The target is a DNA mismatch repair protein from Microbacteriaceae, possibly a single domain of it.

Target sequence: MRLDLADTAVTRSGLSLIQLHDGLWRICRSTGDVLGYVESERTPGGDRFRAKRYLPTQRRFSPVGEFWRFEDAVSCFRF

Starting nanobody, numbered sequentially rather than by an antibody scheme: QVQLVESGGGLVQAGGSLRLSCAASESLSSLGTMGWFRQAPGPEREFVATINLGDGSTYYRNSVKGRFTISRDNAKNTVYLQMNNMKPEDTAVYYCAASRDFMAFTVTEFDYWGQGTQVTVSS

Predicted complex (target, then binder):
């Protein structure tokens, strides 16, 4: 059974990025702790990237910001 | 064990609409995530949509954004997939899936699966 097309994780400044689906990435510490997610949306002006933290005790996602560049969205999870 | 039963599949003309239902054998409050996956002829089962049952957050495959909507009815223990403006490439067997984890997104993160319902979009 073909499950999903997650790509190889990419480490950036102590972060691991795992692409879960087209347009969805999980952002982790190198220790494996999940920090949040980046999702993309196609718009007439190009791809838009939305960063969200996951708050496990509250069982919800909290928006961090929206960006035109993937790297800017990922940078929200540094420090 | 959670049993999932899909319904609502069938034949629809391109541009048409169809709504799939997935009834769960227990309360949705006991689950973390539910979603829809689909498999066209070939080995791959692809992500379509998920809903976080804690806060209602939804996520969609890019090719269905703006056309498909995942929703829930807690009173009926049911999750829906409303599919509008359907295209021939939407033709597939659609599977409902569930996990007790609130961060399930990939096929391997879902433990419970329905039997699948065929959706065919004629051109």
């Amino acid at each position: 059974m073909r499950l999903d097309l997650a790509d190889t994780a990419v480490t950036r400044s102590g972060l691991s990025l795992i692409q879960l689906h087209d347009g969805l990435w999980r952002i982790c510490r190198s220790t494996g702790d999940v920090l949040g997610y980046v999702e993309s949306e196609r718009t007439p002006g190009g791809d838009r990237f939305r960063a969200k933290r996951y708050l496990p005790t509250q069982r919800r996602f909290s928006p961090v910001g929206e960006f035109w560049r993937f790297e800017d969205a990922v940078s929200c999870f540094r420090f | 064990q959670v049993q999932l039963v899909e319904s609502g599949g069938g034949l629809v003309q391109a541009g048409g609409s169809l709504r799939l239902s997935c009834a769960a054998s227990e309360s949705l409050s006991s689950l973390g995530t539910m979603g829809w996956f689909r498999q066209a002829p070939g080995p791959e089962r692809e992500f379509v949509a998920t809903i976080n049952l804690g806060d209602g957050s939804t996520y969609y495959r890019n090719s269905v954004k703006g056309r498909f909507t995942i929703s829930r009815d807690n009173a009926k223990n049911t999750v829906y997939l409303q599919m509008n403006n359907m295209k021939p490439e939407d033709t597939a067997v659609y599977y409902c899936a569930a996990s007790r984890d609130f961060m399930a997104f990939t096929v391997t993160e879902f433990d419970y699966w329905g039997q699948g319902t065929q959706v065919t979009v004629s051109s």

All structures and effects on binding described here were computed, not measured.

The first trial changed F105L in the binder's CDR3, and the variant was predicted to be impaired in binding. F105 had lain against the target's L20, L24, Y37 and F61, with a backbone hydrogen bond to H21. The leucine variant could not be placed reliably on the target. A shorter, branched side chain probably covered this broad hydrophobic patch less well than the ring.

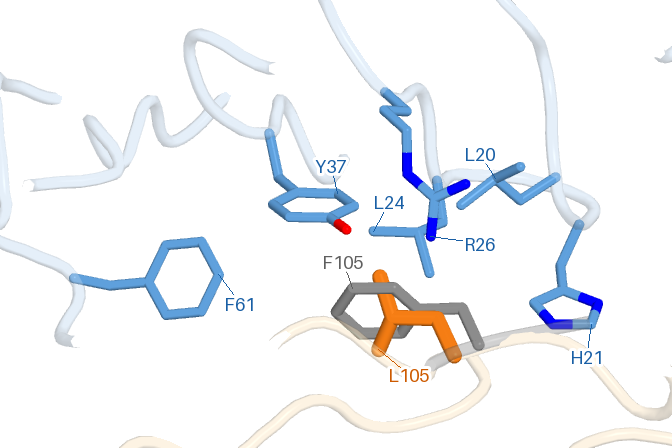
F105L beside target L20, L24, Y37 and F61, with the old side chain in gray, the new one in orange and target residues in blue. Throughout, dashed lines are the polar contacts of just the one model drawn; a bond that most other predictions lack is treated as absent in the text.

The second trial, F102Y in CDR3, gave stronger predicted binding than the parent sequence. Phenylalanine had rested against the target's R59. Tyrosine kept that contact, added a hydrogen bond to the arginine and also reached target Y54, which plausibly explained the gain. Elsewhere, binder N52 met target F61, while binder M103 and T106 lost touch with target V34 and D4, respectively. F102Y was carried forward.

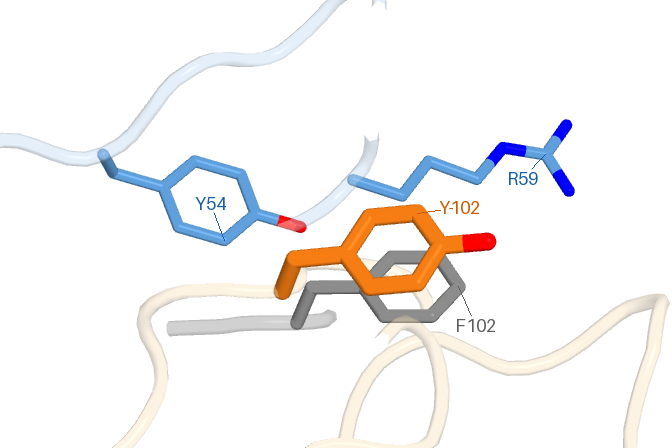
F102Y with target Y54 and R59.

With E109D in CDR3, the binder of the third trial was judged likely to bind much worse. E109 had formed a salt bridge with the target's R26, whereas aspartate only grazed it. Binder N52 also lost its contact with target F61. The charge was unchanged, so the likely fault was reach: aspartate is one methylene group shorter. The change was dropped.

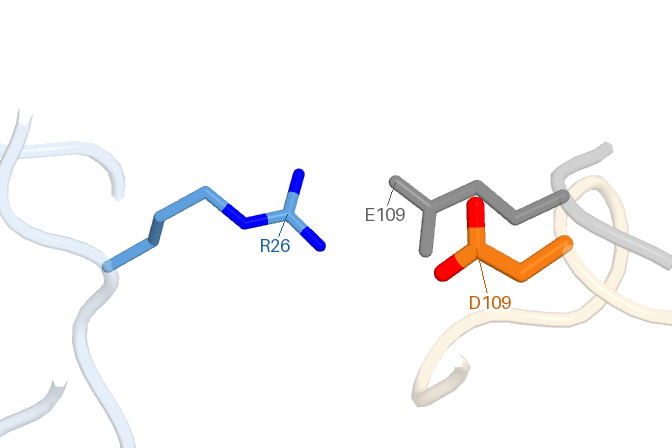
E109D with target R26.

In the fourth trial, the affinity of the CDR3 variant T106L was estimated to be close to that of the parent sequence. Threonine and leucine both leaned on the target's L20, and the larger hydrophobic group found no new partner. T106 was retained.

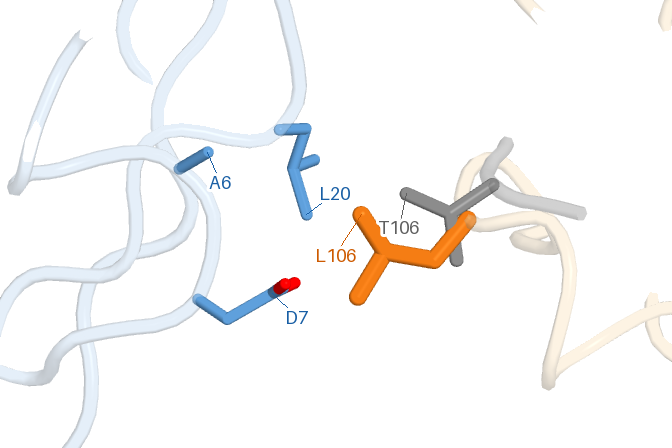
T106L with target A6, D7 and L20.

Given G54R and D55R in CDR2, the fifth trial's variant was expected to fall far short of the parent sequence. Binder G54 had only brushed target R59, but D55 had lain against R60 and made hydrogen bonds to the backbone of R59 and F61. No dependable binding mode emerged. Two new positive charges beside two target arginines may have been repelled, and neither was kept.

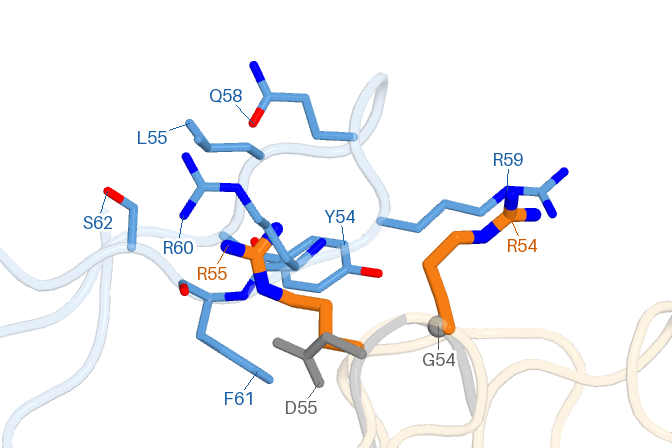
G54R and D55R near target R59, R60 and F61, with the variant laid onto the earlier design's pose.

The prediction for the sixth trial, G54I with T106N, was a large loss of binding. The variant's position on the target was uncertain. Isoleucine added bulk where glycine had sat near target R59, and asparagine put a more polar group against target L20. Either could have been responsible, and both were discarded.

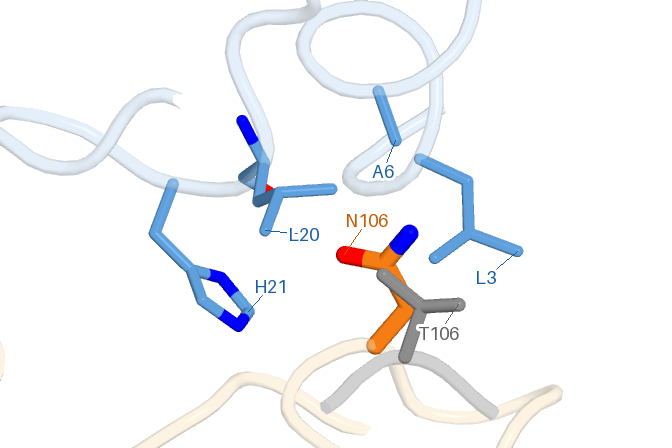
T106N with target L3, A6, L20 and H21.

The seventh trial tested F105M, and modelled binding was impaired. Methionine preserved the contacts with target L20, L24 and Y37 and made a backbone hydrogen bond to H21, but it did not reach F61. New contacts from binder Y59, N62 and M103, to target Y37, D22 and V34 respectively, did not compensate. The ring's wider coverage seemed to matter in this setting, and F105 stayed.

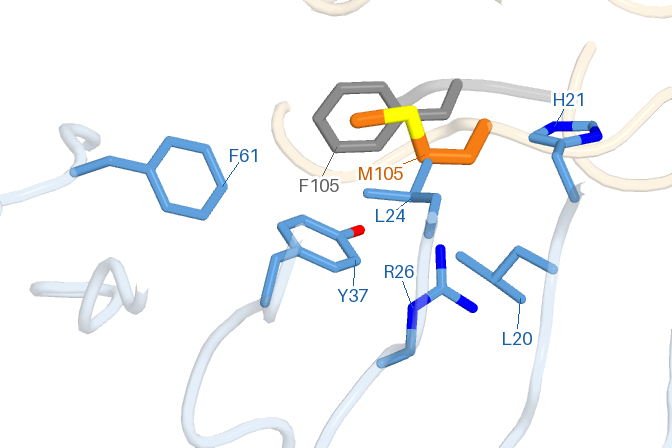
F105M with target L20, H21, L24, Y37 and F61.

The eighth trial combined S29G in CDR1, Y59E in CDR2, and Y102R and F105L in CDR3, and predicted binding was much weaker. No trustworthy complex was obtained. The changes removed aromatic rings from beside target L24, from Y54 and R59, and from the hydrophobic patch, and they brought an arginine close to target R59. Only F105L had been shown to be unfavorable alone. None was adopted.

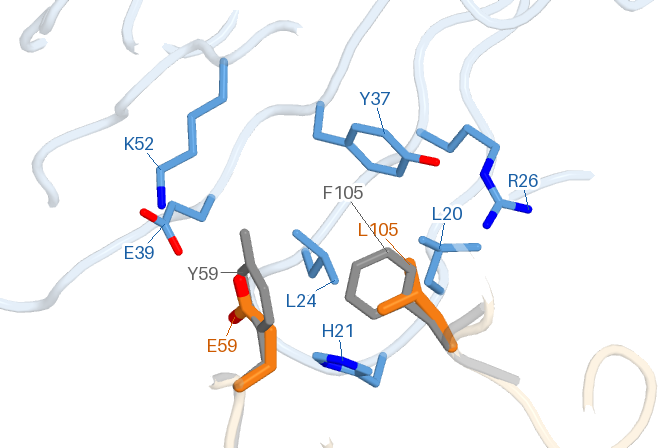
F105L and Y59E near target L20, L24, Y37 and E39, with the variant laid onto the earlier design's pose.

With D55R and S57M in CDR2, the ninth trial's binder was judged likely to bind far worse. It had no well-defined pose. Binder S57 had made only a glancing contact with target F61, so the reversal of charge beside target R60 was the more natural suspect, although it was not tested separately. The parent sequence stood.

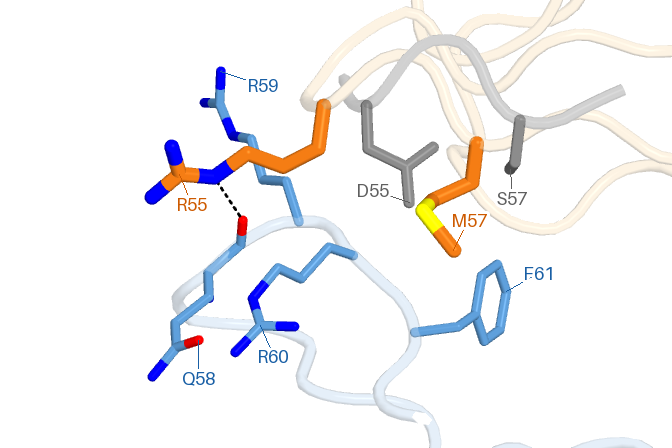
D55R and S57M with target R59, R60 and F61.

In the tenth trial, the D55E variant's affinity was estimated to be lower than that of the parent sequence. Glutamate still lay against the target's R60, but the hydrogen bonds to the backbone of R59 and F61 disappeared. Binder N52 also lost target F61, while M103 regained target V34. Negative charge alone was apparently insufficient, and the shorter aspartate, which seemed to fit the target's backbone better, was kept.

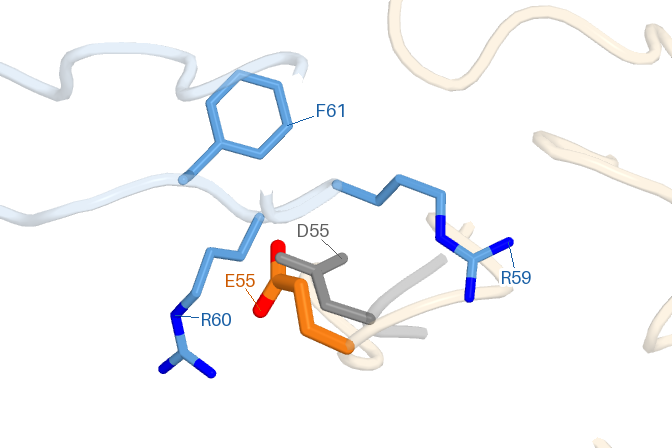
D55E with target R59, R60 and F61.

Given G54D, S57T, F105M and E109G, the eleventh trial's variant was expected to bind much less well than the parent sequence. It could not be docked with any certainty. Glycine at binder position 109 had no means of forming the salt bridge to target R26, and F105M had already been unfavorable alone. The share of the two CDR2 changes was unknown, and all four were dropped.

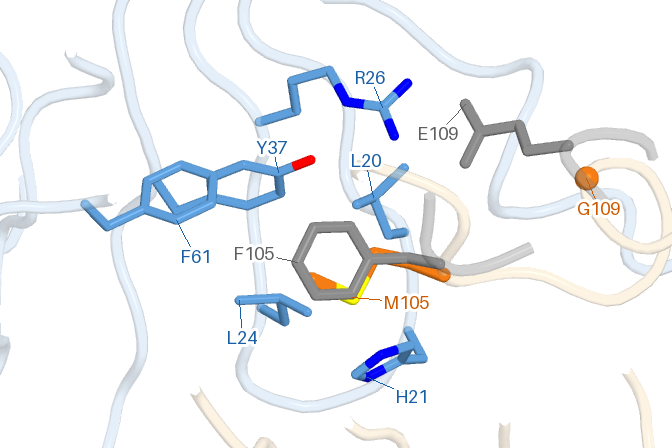
F105M and E109G with target L20, L24, R26, Y37 and F61.

The computed result of the twelfth trial, N52F in CDR2 with Y102D, was a loss of binding. Binder F52 touched target F61, as asparagine had. D102 formed a salt bridge with target R59 and both touched and hydrogen-bonded to Y54. Binder M103 gained target V34, but F105 lost target F61. The new polar bonds may not have repaid that loss or the cost of desolvating a carboxylate, though the contacts did not settle the cause. Neither change was kept.

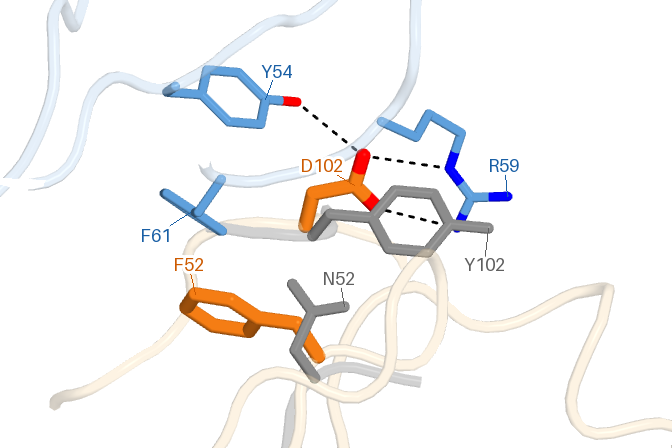
Y102D and N52F with target Y54, R59 and F61.

The thirteenth trial brought together G54L, D55E, Y102F and E109D, and predicted binding was severely impaired. No credible pose was found. Each change but G54L looked conservative, yet D55E and E109D had already weakened the modelled interface, and Y102F undid the earlier gain. Their costs probably accumulated, and the set was rejected.

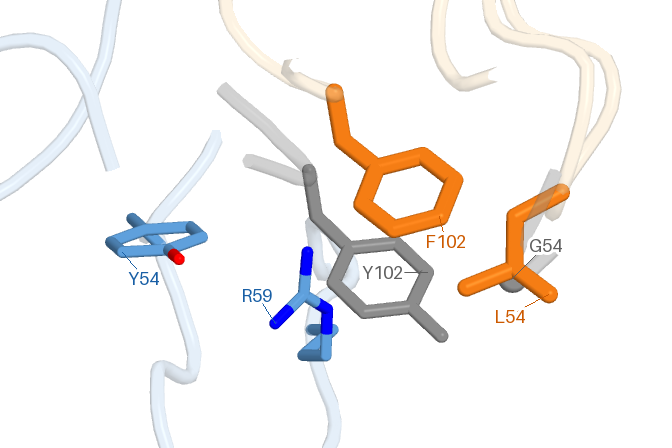
Y102F and G54L with target Y54 and R59.

The fourteenth trial, with N52Y, M103I, T106M and E109D, gave much weaker predicted binding than the parent sequence. The arrangement of the complex was unresolved. Binder M103, in CDR3, had lain against target Y37 and Y54 with a backbone hydrogen bond to R26, and a β-branched isoleucine may have fitted there poorly. However, E109D alone had caused a large loss, so little could be learned about the other changes. None was retained.

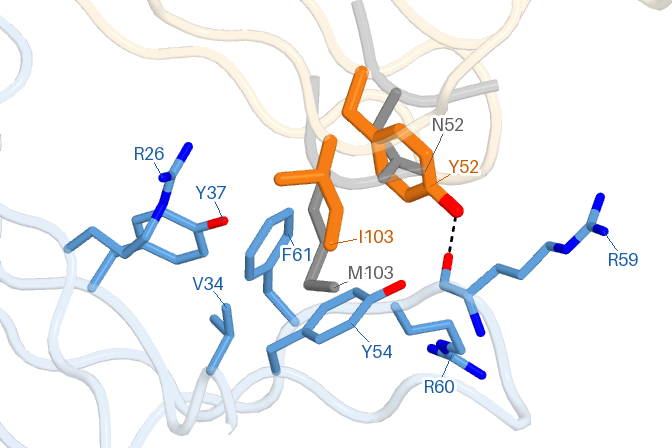
M103I and N52Y with target R26, Y37, Y54 and F61.

With Y102S and F105G, the fifteenth trial's binder was judged likely to bind far worse. It did not settle into a reliable pose. Both CDR3 rings were gone, one from the target's Y54 and R59 and the other from L20, L24, Y37 and F61. Serine and glycine presumably offered too little nonpolar surface in exchange, and the parent sequence stood.

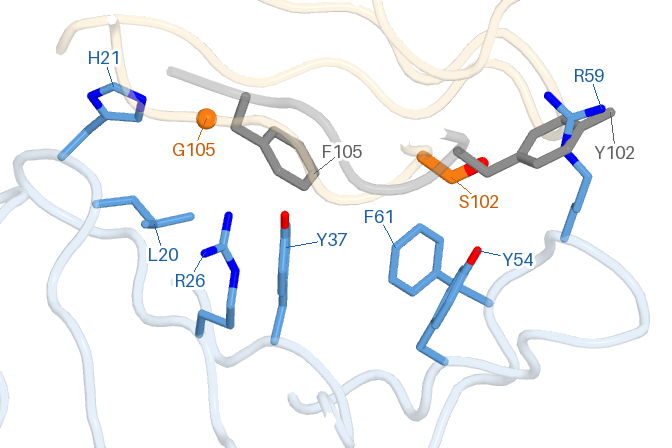
F105G and Y102S with target L20, Y37, Y54, R59 and F61.

In the sixteenth trial, S29D, G54A, D55E and Y59N gave an estimated affinity far below that of the parent sequence. Binder D29 had no stable partner, and A54 merely skimmed target R59, as glycine had. E55 again lacked the hydrogen bonds to the target's backbone, while N59 only grazed target L24 and E39, giving up tyrosine's firmer contact with L24. The loss exceeded that of D55E alone, suggesting an added cost, perhaps from the missing ring. All four were dropped.

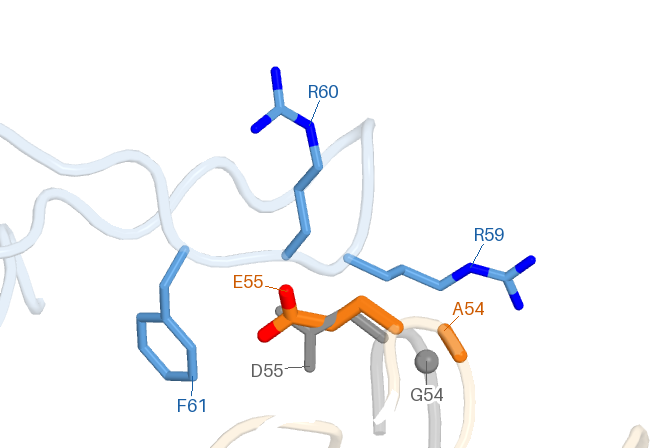
D55E and G54A with target R59, R60 and F61.

Given D55F, the seventeenth trial's variant was expected to fall well short of the parent sequence, by a large margin. No convincing complex was modelled. Phenylalanine is bulky and uncharged, and its side chain cannot make aspartate's hydrogen bonds. Together with D55E, this suggested that the site beside target R59, R60 and F61 favored a short, polar acceptor. D55 remained.

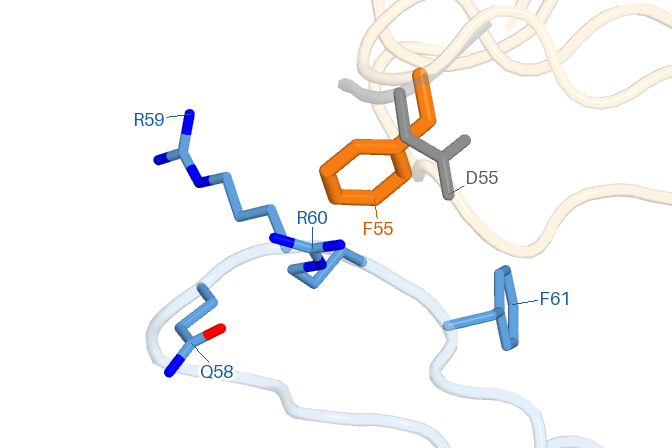
D55F with target Q58, R59, R60 and F61.

The prediction for the eighteenth trial, S29E, T58N, Y59W and F105M, was a gain in binding. Binder W59 left tyrosine's partner, target L24, and lay against Y37, K52 and F61. N58 made a backbone hydrogen bond to target K52 where threonine had no lasting contact, while E29 had no stable partner. M105 held target L20, L24 and Y37 but not F61.

Elsewhere, binder S57 met target F61, N62 hydrogen-bonded to the backbone of target D22, and K65 formed a salt bridge with target E39, although Y102 lost its hydrogen bond to target R59. Since F105M alone had been unfavorable, the large indole may have compensated by covering F61, but no variant isolated its effect. All four changes were carried forward.

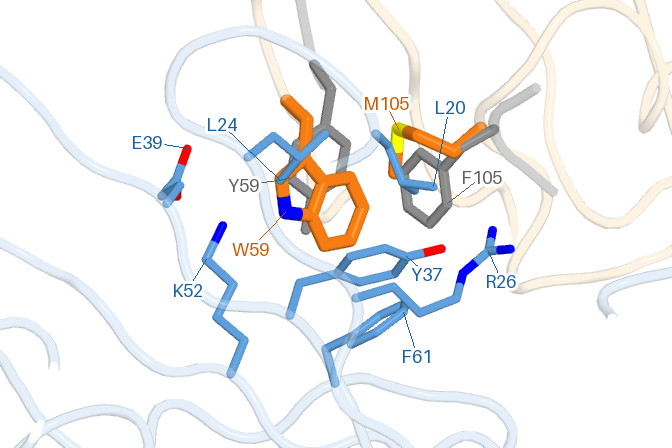
F105M and Y59W with target L20, L24, Y37, K52 and F61.

The nineteenth trial changed N52H and Y102V, and modelled binding improved on the new parent sequence. Histidine kept asparagine's contact with target F61. Valine stayed against target Y54 but gave up R59, and the binder's framework residue F47 gained target L24. A ring beside R59 was evidently dispensable in this setting, but the contacts did not clearly explain the gain or assign it to either change. Both were kept.

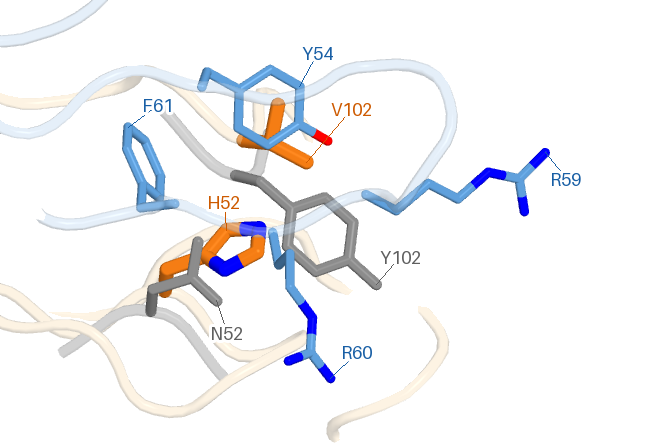
N52H and Y102V with target Y54, R59, R60 and F61.

This variant was the best overall, with a confidently modelled interface and far better predicted binding than the starting design. It differed from the start by S29E, N52H, T58N, Y59W, F102V and F105M.

Final sequence: QVQLVESGGGLVQAGGSLRLSCAASESLESLGTMGWFRQAPGPEREFVATIHLGDGSNWYRNSVKGRFTISRDNAKNTVYLQMNNMKPEDTAVYYCAASRDVMAMTVTEFDYWGQGTQVTVSS

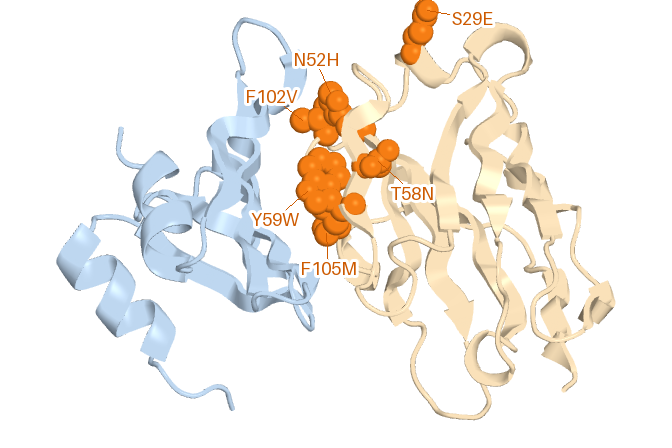
The whole final complex, with the target in pale blue, the binder in pale orange and side chains that differ from the start as orange spheres.

Taken together, the predictions favored broad nonpolar coverage of the target's strands at L20, L24, Y37, Y54 and F61. In the final binder, M103 and M105 in CDR3 and W59 in CDR2 supplied much of it, supported by F47, H52, S57, V102 and T106. Position 105 needed a large hydrophobic side chain: phenylalanine was preferred in single changes, and methionine succeeded only in combinations that included W59. Position 102 accepted tyrosine or, alongside H52, valine against target Y54, and extra bulk at position 106 brought no predicted benefit.

The favored polar contacts depended on length as well as charge. Binder position 55 called for aspartate, lying against target R60 and hydrogen-bonding to the backbone of F61, whereas position 109 called for the longer glutamate to reach target R26. Binder K65 added a salt bridge to target E39, and the backbones of N58 and M103 added hydrogen bonds. The predictions argued against exchanging aspartate and glutamate at 55 or 109, placing a ring at 55, or shrinking 105 to leucine. Less certainly, because these changes came only in combinations, they also disfavored arginines near target R59 and R60, replacement of G54, and loss of the aromatic ring at binder position 59.